# A nanobody against a Sphingomonadales nucleotidyl transferase domain

The binder covered a surface made of the target's β-strands, neighbouring helices and a long C-terminal loop. The target is a polymerase nucleotidyl transferase domain-containing protein from Sphingomonadales, and the binder a 123-residue nanobody. All structures and effects here were computed from predicted complexes, not measured.

Target: MTRILEVFGFGSFFRGAKDAKDIDILLIHQSSDPASCRFAIECKAHFQHHLPNVDVVMLSKTEEAQKQFIAKSGALGLGTIASKDSRMQVSNMARLIIRRNEITTEVPSC

Starting nanobody: QVQLVESGGGLVQAGGSLRLSCAASGALSSLNTVTWFRQAPGKEREFVAAVDIGNGRITYLPSVKGRFTISRDNAKNTVYLQMSSLKPEDTAVYYCGGLRLNSGPNGGLYDYWGQGTQVTVSS

Here is the predicted structure of the unmutated complex.
């Protein structure tokens, strides 16, 4: 059975703040059963391995529906990780995140 | 490269409506997410609404859900925010933002921001 993990970025790093040092990641796992939780924990460990200064929040779909963390934090969708190839998918996503490019339209500082 | 330009802001009475536009000069469809944020004087920038391009998920700030609608017109390369039942607390500069994870040869995280458009709701 293939499990899916939804990945979001939040906090100042994903909003383009020029002095952001922390990378904030939200993982939404499908359910709260032990296997679903283990999958999310493994992916969290892989993100922590590849991303310096990363903070990872994990919520089930049910917990997110109750907390509305995505809307309250302004979290932005980055894609999904499937259980079959999770190590490779996390590594690839992390590599893109850490190669943040400096192409912007000027954002008002106030 | 993608450039985003917001328009449609203005002064409106409480209970009124406005439609904001976020016009892209580049490939809007290449973005992972398009998001509306707002920032009132003395406050932090606040998420308002987003659409995930890949799966079509739409997310709203709870206080605007049912009053605001995000949509897009692919032919015009534009994302809209239809605002109804406006309240004085909706007064802010509204920004359109885009996020892209580019997997090409010079891949990486790209973020794009517009200059903002002022929305003022009088009581």
């Amino acid at each position: 059975m293939t499990r899916i993990l939804e990945v979001f970025g939040f906090g100042s790093f994903f909003r383009g703040a020029k002095d952001a040092k922390d990378i904030d990641i939200l993982l939404i796992h499908q359910s709260s059963d032990p296997a679903s939780c283990r999958f999310a924990i493994e992916c969290k460990a892989h993100f922590q391995h590849h991303l310096p200064n990363v903070d990872v929040v994990m919520l089930s779909k049910t917990e997110e529906a109750q907390k509305q963390f995505i809307a309250k934090s302004g979290a932005l969708g980055l894609g999904t990780i499937a259980s079959k190839d999770s190590r490779m998918q996390v590594s690839n996503m992390a590599r893109l995140i850490i190669r943040r490019n400096e192409i912007t339209t000027e954002v008002p500082s106030c | 490269q993608v450039q985003l330009v917001e328009s449609g802001g203005g002064l409106v009475q409480a209970g009124g409506s406005l439609r904001l536009s976020c016009a892209a000069s580049g490939a809007l469809s290449s973005l992972n997410t398009v998001t509306w944020f707002r920032q009132a004087p003395g406050k932090e920038r606040e998420f308002v609404a987003a659409v995930d391009i890949g799966n079509g998920r739409i997310t709203y700030l709870p206080s605007v859900k049912g009053r605001f609608t995000i949509s897009r017109d692919n032919a015009k390369n534009t994302v809209y925010l239809q605002m109804s039942s406006l309240k004085p607390e909706d007064t802010a500069v509204y920004y359109c933002g885009g996020l892209r994870l580019n997997s090409g040869p010079n891949g990486g995280l790209y973020d794009y921001w517009g200059q903002g458009t002022q929305v003022t709701v009088s009581s």

Numbering is sequential along each chain, with no antibody scheme. Every change was in the binder, and each mutant was built on and compared with the running best.

## CDR3 and the target's C-terminal region

The first mutant, L101P, replaced a CDR3 leucine resting against the target's L78 and L96. Computed binding went down sharply, and the change was dropped. No reliable pose emerged, but proline probably shortened the hydrophobic reach and distorted the loop.

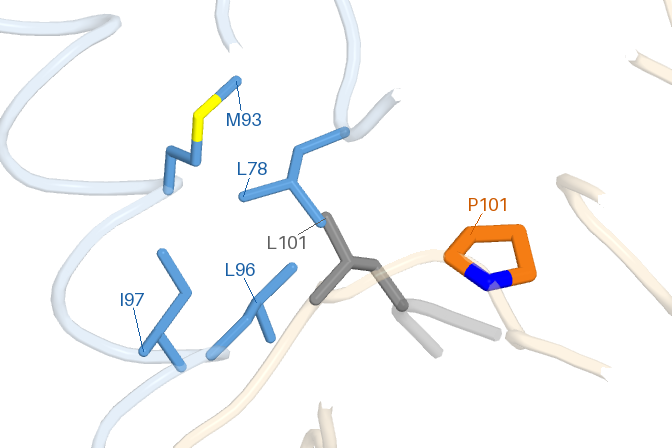
L101P laid onto the earlier pose near target L78, M93, L96 and I97, with the old side chain gray, the new one orange and the target blue. The close-ups each come from a single predicted structure, whose polar contacts are dashed; the discussion ignores those that don't recur across predictions.

G107P altered a glycine whose backbone hydrogen-bonded to the target's R99. Computed binding went up, making this the running best. Proline kept that bond, so the gain may have come from restraining a flexible loop.

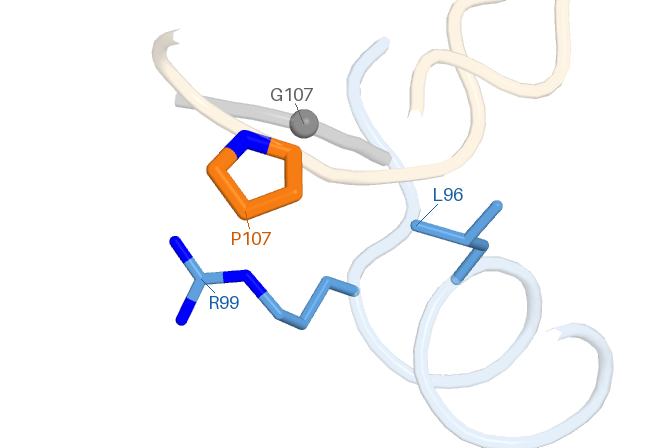
G107P beside target L96 and R99.

D111I replaced an aspartate that formed a salt bridge with the target's R100 and backbone bonds with its N101 and I103. Computed binding rose substantially, and the change was kept. Isoleucine lay against the target's F14, R15, G16 and R100, while the binder's W113 gained a hydrogen bond to the target's R15 backbone. Covering this partly nonpolar patch apparently outweighed the lost polar bonds.

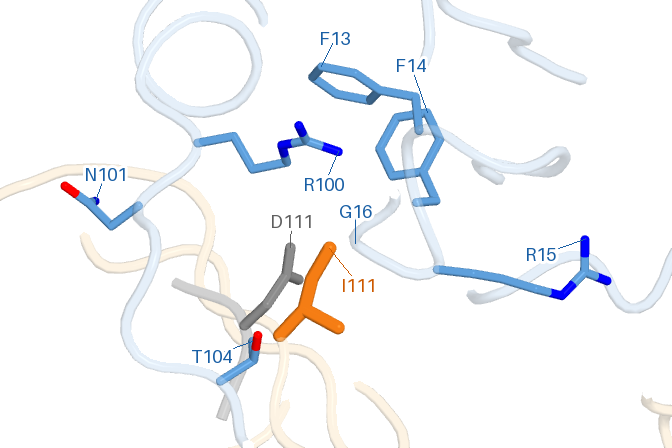
D111I with target F14, R15, G16 and R100.

L109F enlarged a leucine that touched the target's F13, F14 and R100 and paired its backbone with L96, R99 and N101. Computed binding fell steeply, so leucine stayed. The ring kept those contacts and reached the target's I97, but the binder's I111 lost the target's F14 and R15. The extra bulk probably displaced that neighbour.

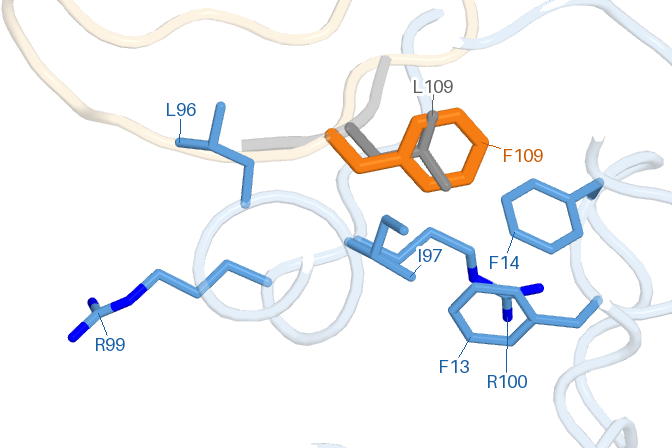
L109F among target F13, F14, I97 and R100.

The next mutant combined L101I, S103N and Y110F. The leucine had contacted the target's L78 and L96, the serine grazed its L96, and the tyrosine lay on its N101 and I103. Computed binding went down, and none was kept. Isoleucine retained both partners and asparagine hydrogen-bonded to the target's R95, but phenylalanine lost the target's I103. No single change could be blamed.

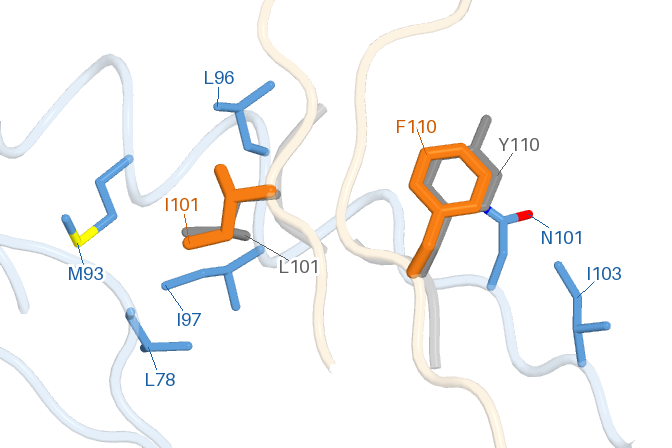
L101I and Y110F with target L78, L96, N101 and I103.

R57G, L101A and Y110F came together. CDR2's R57 had formed a salt bridge with the target's E6 and touched its F8; the leucine and tyrosine sat as before. Computed binding dropped heavily, and the mutant was discarded. It had no dependable pose, plausibly because two contacting side chains were cut back at once.

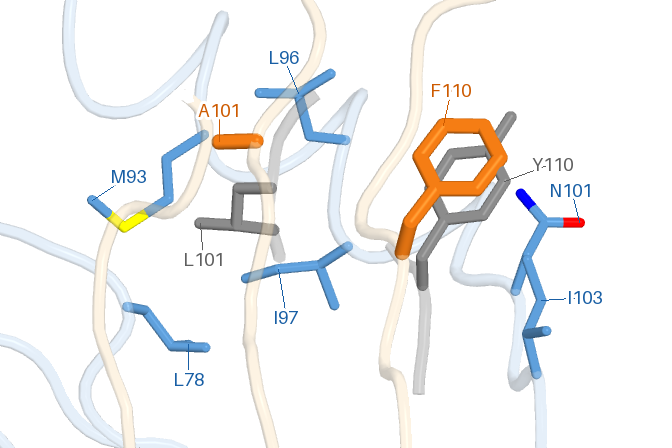
Y110F and L101A near target L78, L96, N101 and I103.

## CDR1 and the target's strand around G77

In T33S, N55S and N102A, the threonine had hydrogen-bonded to the target's G77 backbone, while the asparagines only brushed its E6 and L96, respectively. Computed binding went up, and all three entered the running best. S33 kept the bond and settled against the target's G77, the other two remained peripheral, and the binder's N32 gained contact with the target's L78. Smaller side chains may have allowed closer seating, though their contributions were not separated.

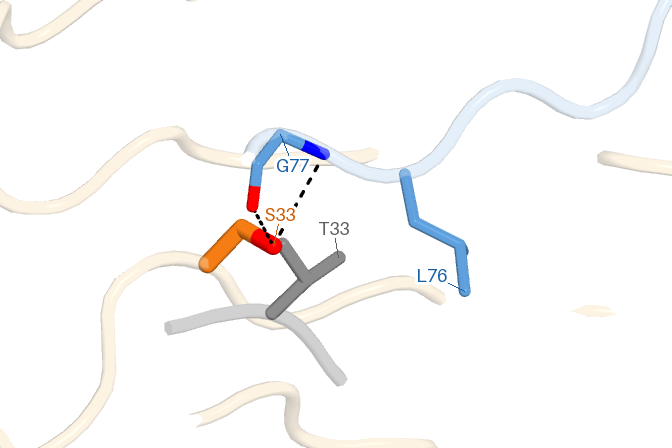
T33S beside target L76 and G77.

S33R then replaced that serine on the target's G77. The result was a large fall in computed binding, and serine was retained. Arginine bonded instead to the target's G74 and A75 backbone and touched L76, while the binder's N32 lost the target's L78. The long side chain seemingly pushed CDR1 off the strand.

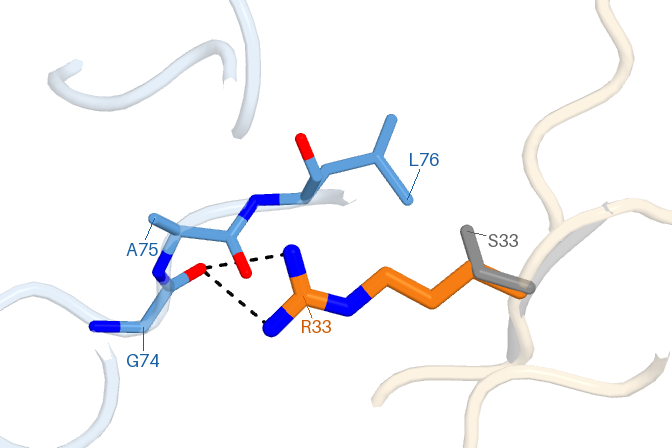
S33R near target G74, A75 and L76, with the old binder laid onto the new pose.

## CDR3 along the target's R95 to I103

Y110F, now alone, removed the hydroxyl from a tyrosine that hydrogen-bonded to the target's N101 and touched N101 and I103. Computed binding held level, and tyrosine stayed. Phenylalanine kept only the packing on the target's N101. The hydroxyl thus seemed dispensable, suggesting that the earlier mutants containing Y110F suffered from their other changes.

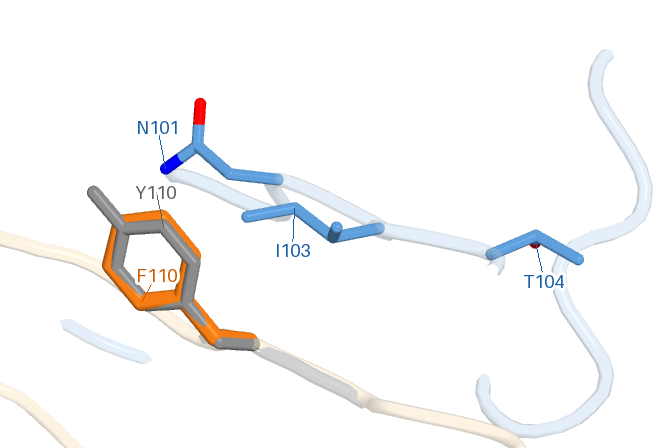
Y110F beside target N101, I103 and T104.

L109Q put a polar side chain where leucine met the target's F14 and R100. Computed binding was essentially unchanged, and the change was not adopted. Glutamine preserved the packing and backbone pairing and added hydrogen bonds to the target's I97 backbone and N101. Given the phenylalanine result, size probably mattered more here than polarity.

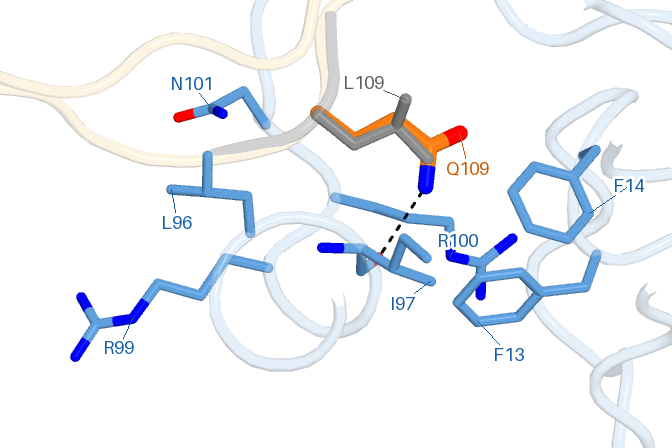
L109Q with target F14, I97, R100 and N101.

D52G, G108D and Y110W followed. The aspartate had touched the target's F8 near the like-charged E6, the glycine skimmed its L96 and R99, and the tyrosine contacted its N101 and I103. Computed binding declined, leaving the running best in place. D108 gained a salt bridge with the target's R99 and a hydrogen bond to N101, but G52 made no lasting contact, and W110 packed without tyrosine's hydrogen bond. The new charge pair evidently did not cover the combined costs.

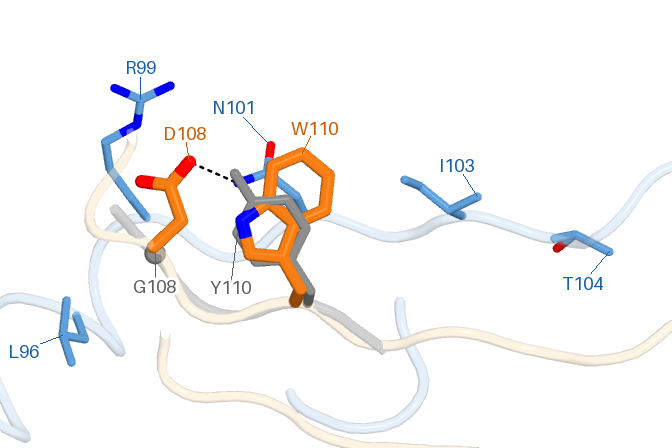
G108D and Y110W with target R99, N101 and I103.

P107E replaced a proline that touched the target's R99 and bonded to it through the backbone. Computed binding hardly moved, so proline remained. Glutamate formed a salt bridge with the target's R95, touched L96 and R99, and made a backbone bond to N101. These contacts may have offset the loss of proline's rigidity.

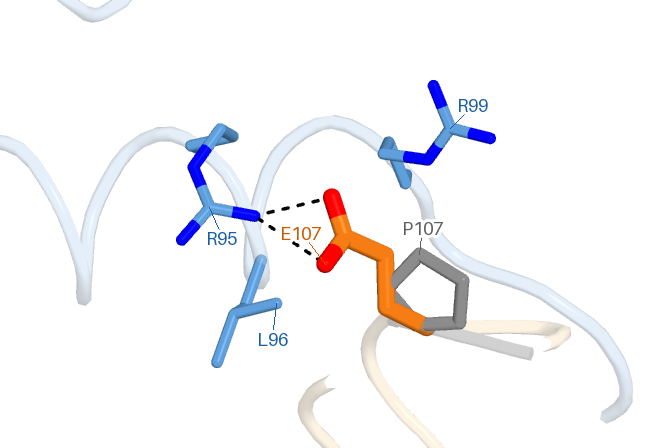
P107E beside target R95, L96 and R99.

## CDR2, CDR3 and the target's sheet

One mutant carried D52F, R57S and L99I. The aspartate had touched the target's F8, the arginine paired with its E6 and lay on F8 and I70, and the leucine met its L76 and L78. Computed binding went down markedly, and the set was rejected. F52 spread across the target's E6, F8, G77, G79 and T80, S57 kept only a hydrogen bond to E6, and I99 retained leucine's partners. The binder's N32 and T35 lost their strand contacts, perhaps levered away by the ring, though the lost salt bridge could also have contributed.

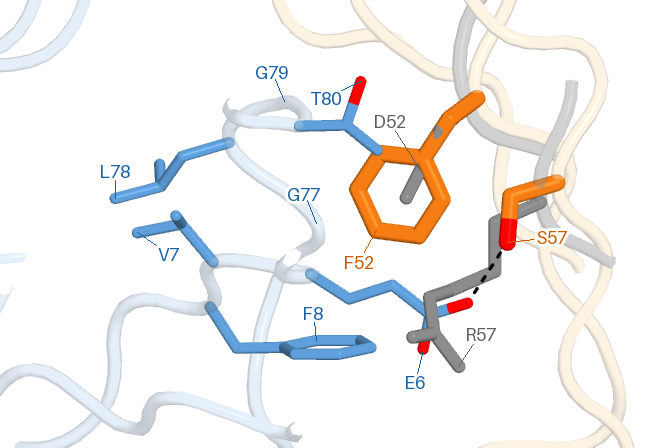
D52F and R57S near target E6, F8 and G77, with the old binder laid onto the new pose.

N32H, S55H and G108F introduced rings into all three CDRs. N32 had touched the target's L78 and bonded to its backbone, S55 grazed its E6 and T80, and G108 skimmed its L96 and R99. Computed binding plunged, and none was carried forward. Crowding was plausible, but without a trustworthy pose it could not be located.

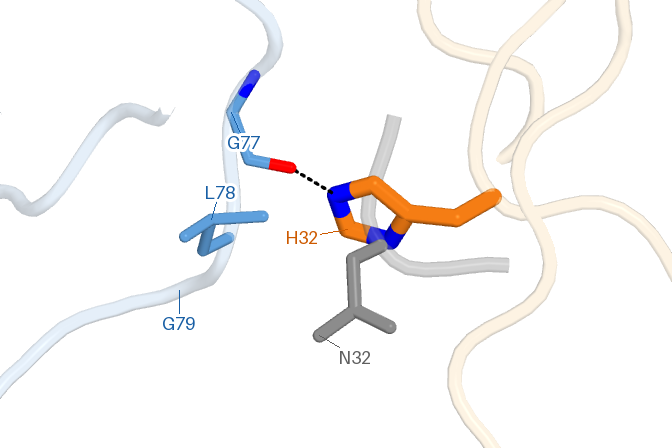
N32H near target G77, L78 and G79.

S55A, L101K and G108Y changed those same lightly engaged serine and glycine residues, plus the leucine against the target's L78, M93 and L96. Again computed binding fell a long way, and the running best stood. The pose was uncertain; a charge in that hydrophobic patch and a ring replacing glycine were both suspects.

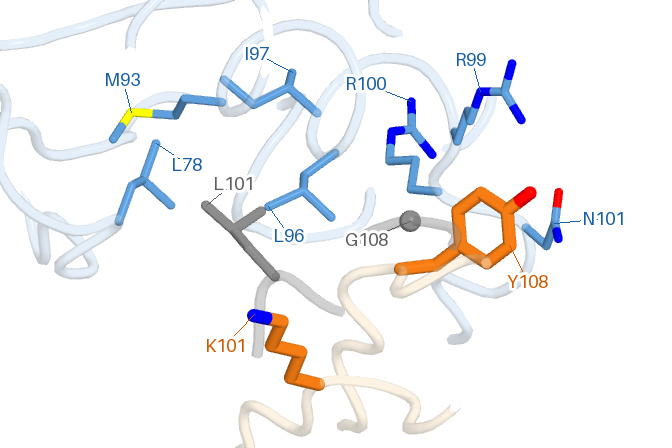
G108Y and L101K near target L78, M93, L96 and R99.

D52S, R57S and G108Q replaced the aspartate on the target's F8, the arginine paired with its E6, and the glycine near its R99. Computed binding went down, and the changes were set aside. S52 scarcely reached the target's F8, S57 only hydrogen-bonded to E6, and Q108 touched R99 and bonded to N101, which lost its bond to the binder's Y110. Weaker coverage of the sheet was one likely cost.

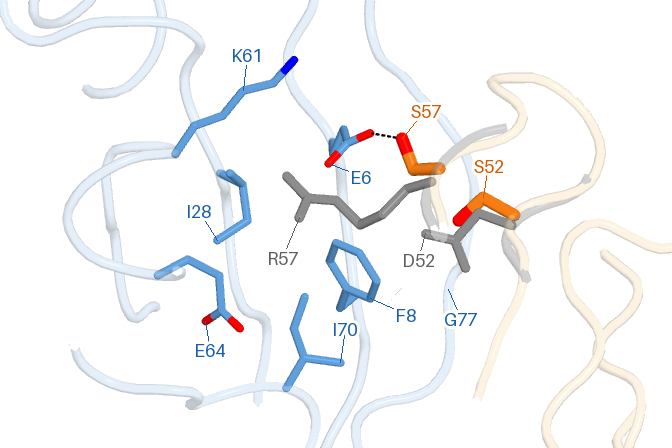
R57S and D52S near target E6, F8 and I70.

L99S shortened the leucine lying on the target's L76 and L78. Computed binding went down sharply, so leucine was kept. No convincing pose resulted; a small polar residue presumably left those target leucines uncovered.

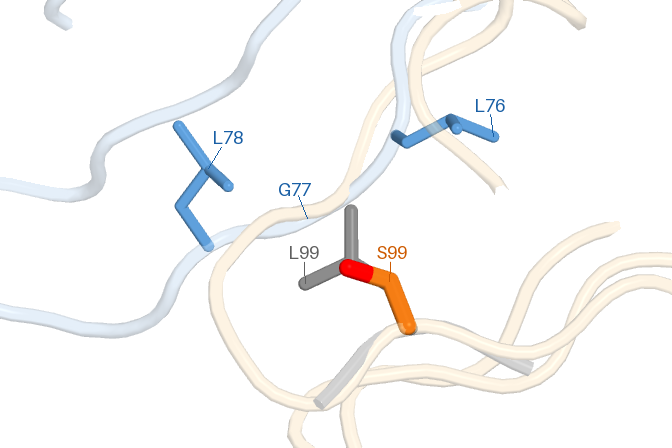
L99S laid onto the earlier pose near target L76, G77 and L78.

## What this surface wants

The overall best carried T33S, N55S, N102A, G107P and D111I. Its computed binding was far above the start's, with a confidently predicted interface.

Final nanobody: QVQLVESGGGLVQAGGSLRLSCAASGALSSLNSVTWFRQAPGKEREFVAAVDIGSGRITYLPSVKGRFTISRDNAKNTVYLQMSSLKPEDTAVYYCGGLRLASGPNPGLYIYWGQGTQVTVSS

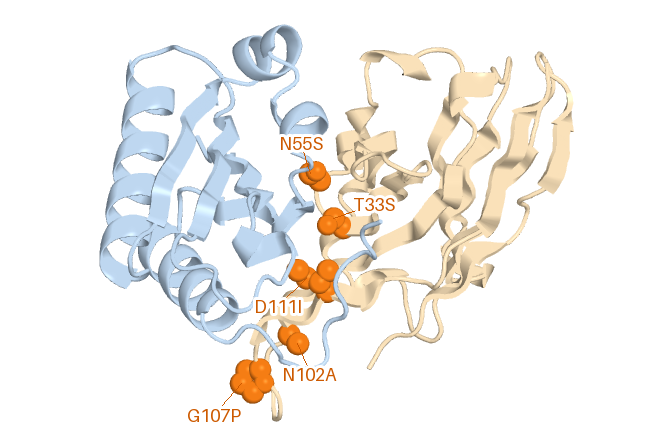
The whole final complex, with the target pale blue, the binder pale orange and side chains differing from the start as orange spheres.

The predictions favor hydrophobic side chains at binder positions 99 and 101, covering the target's L76, L78, M93 and L96, and isoleucine over aspartate at 111, against its F14. Binder position 109 should pair its backbone with the target's L96, R99 and N101 and carry a moderate side chain, leucine or glutamine. Proline or glutamate suited 107, and tyrosine or phenylalanine 110.

In CDR1, the models favor a small hydroxyl residue at 33, with N32 on the target's L78. Keeping the binder's R57 against the target's E6 and D52 against its F8 looks prudent, although neither was changed alone. They argue against bulk at binder positions 33 and 109, proline at 101 and serine at 99. Extra salt bridges along the target's R95 and R99 brought no net predicted gain in the mutants that made them.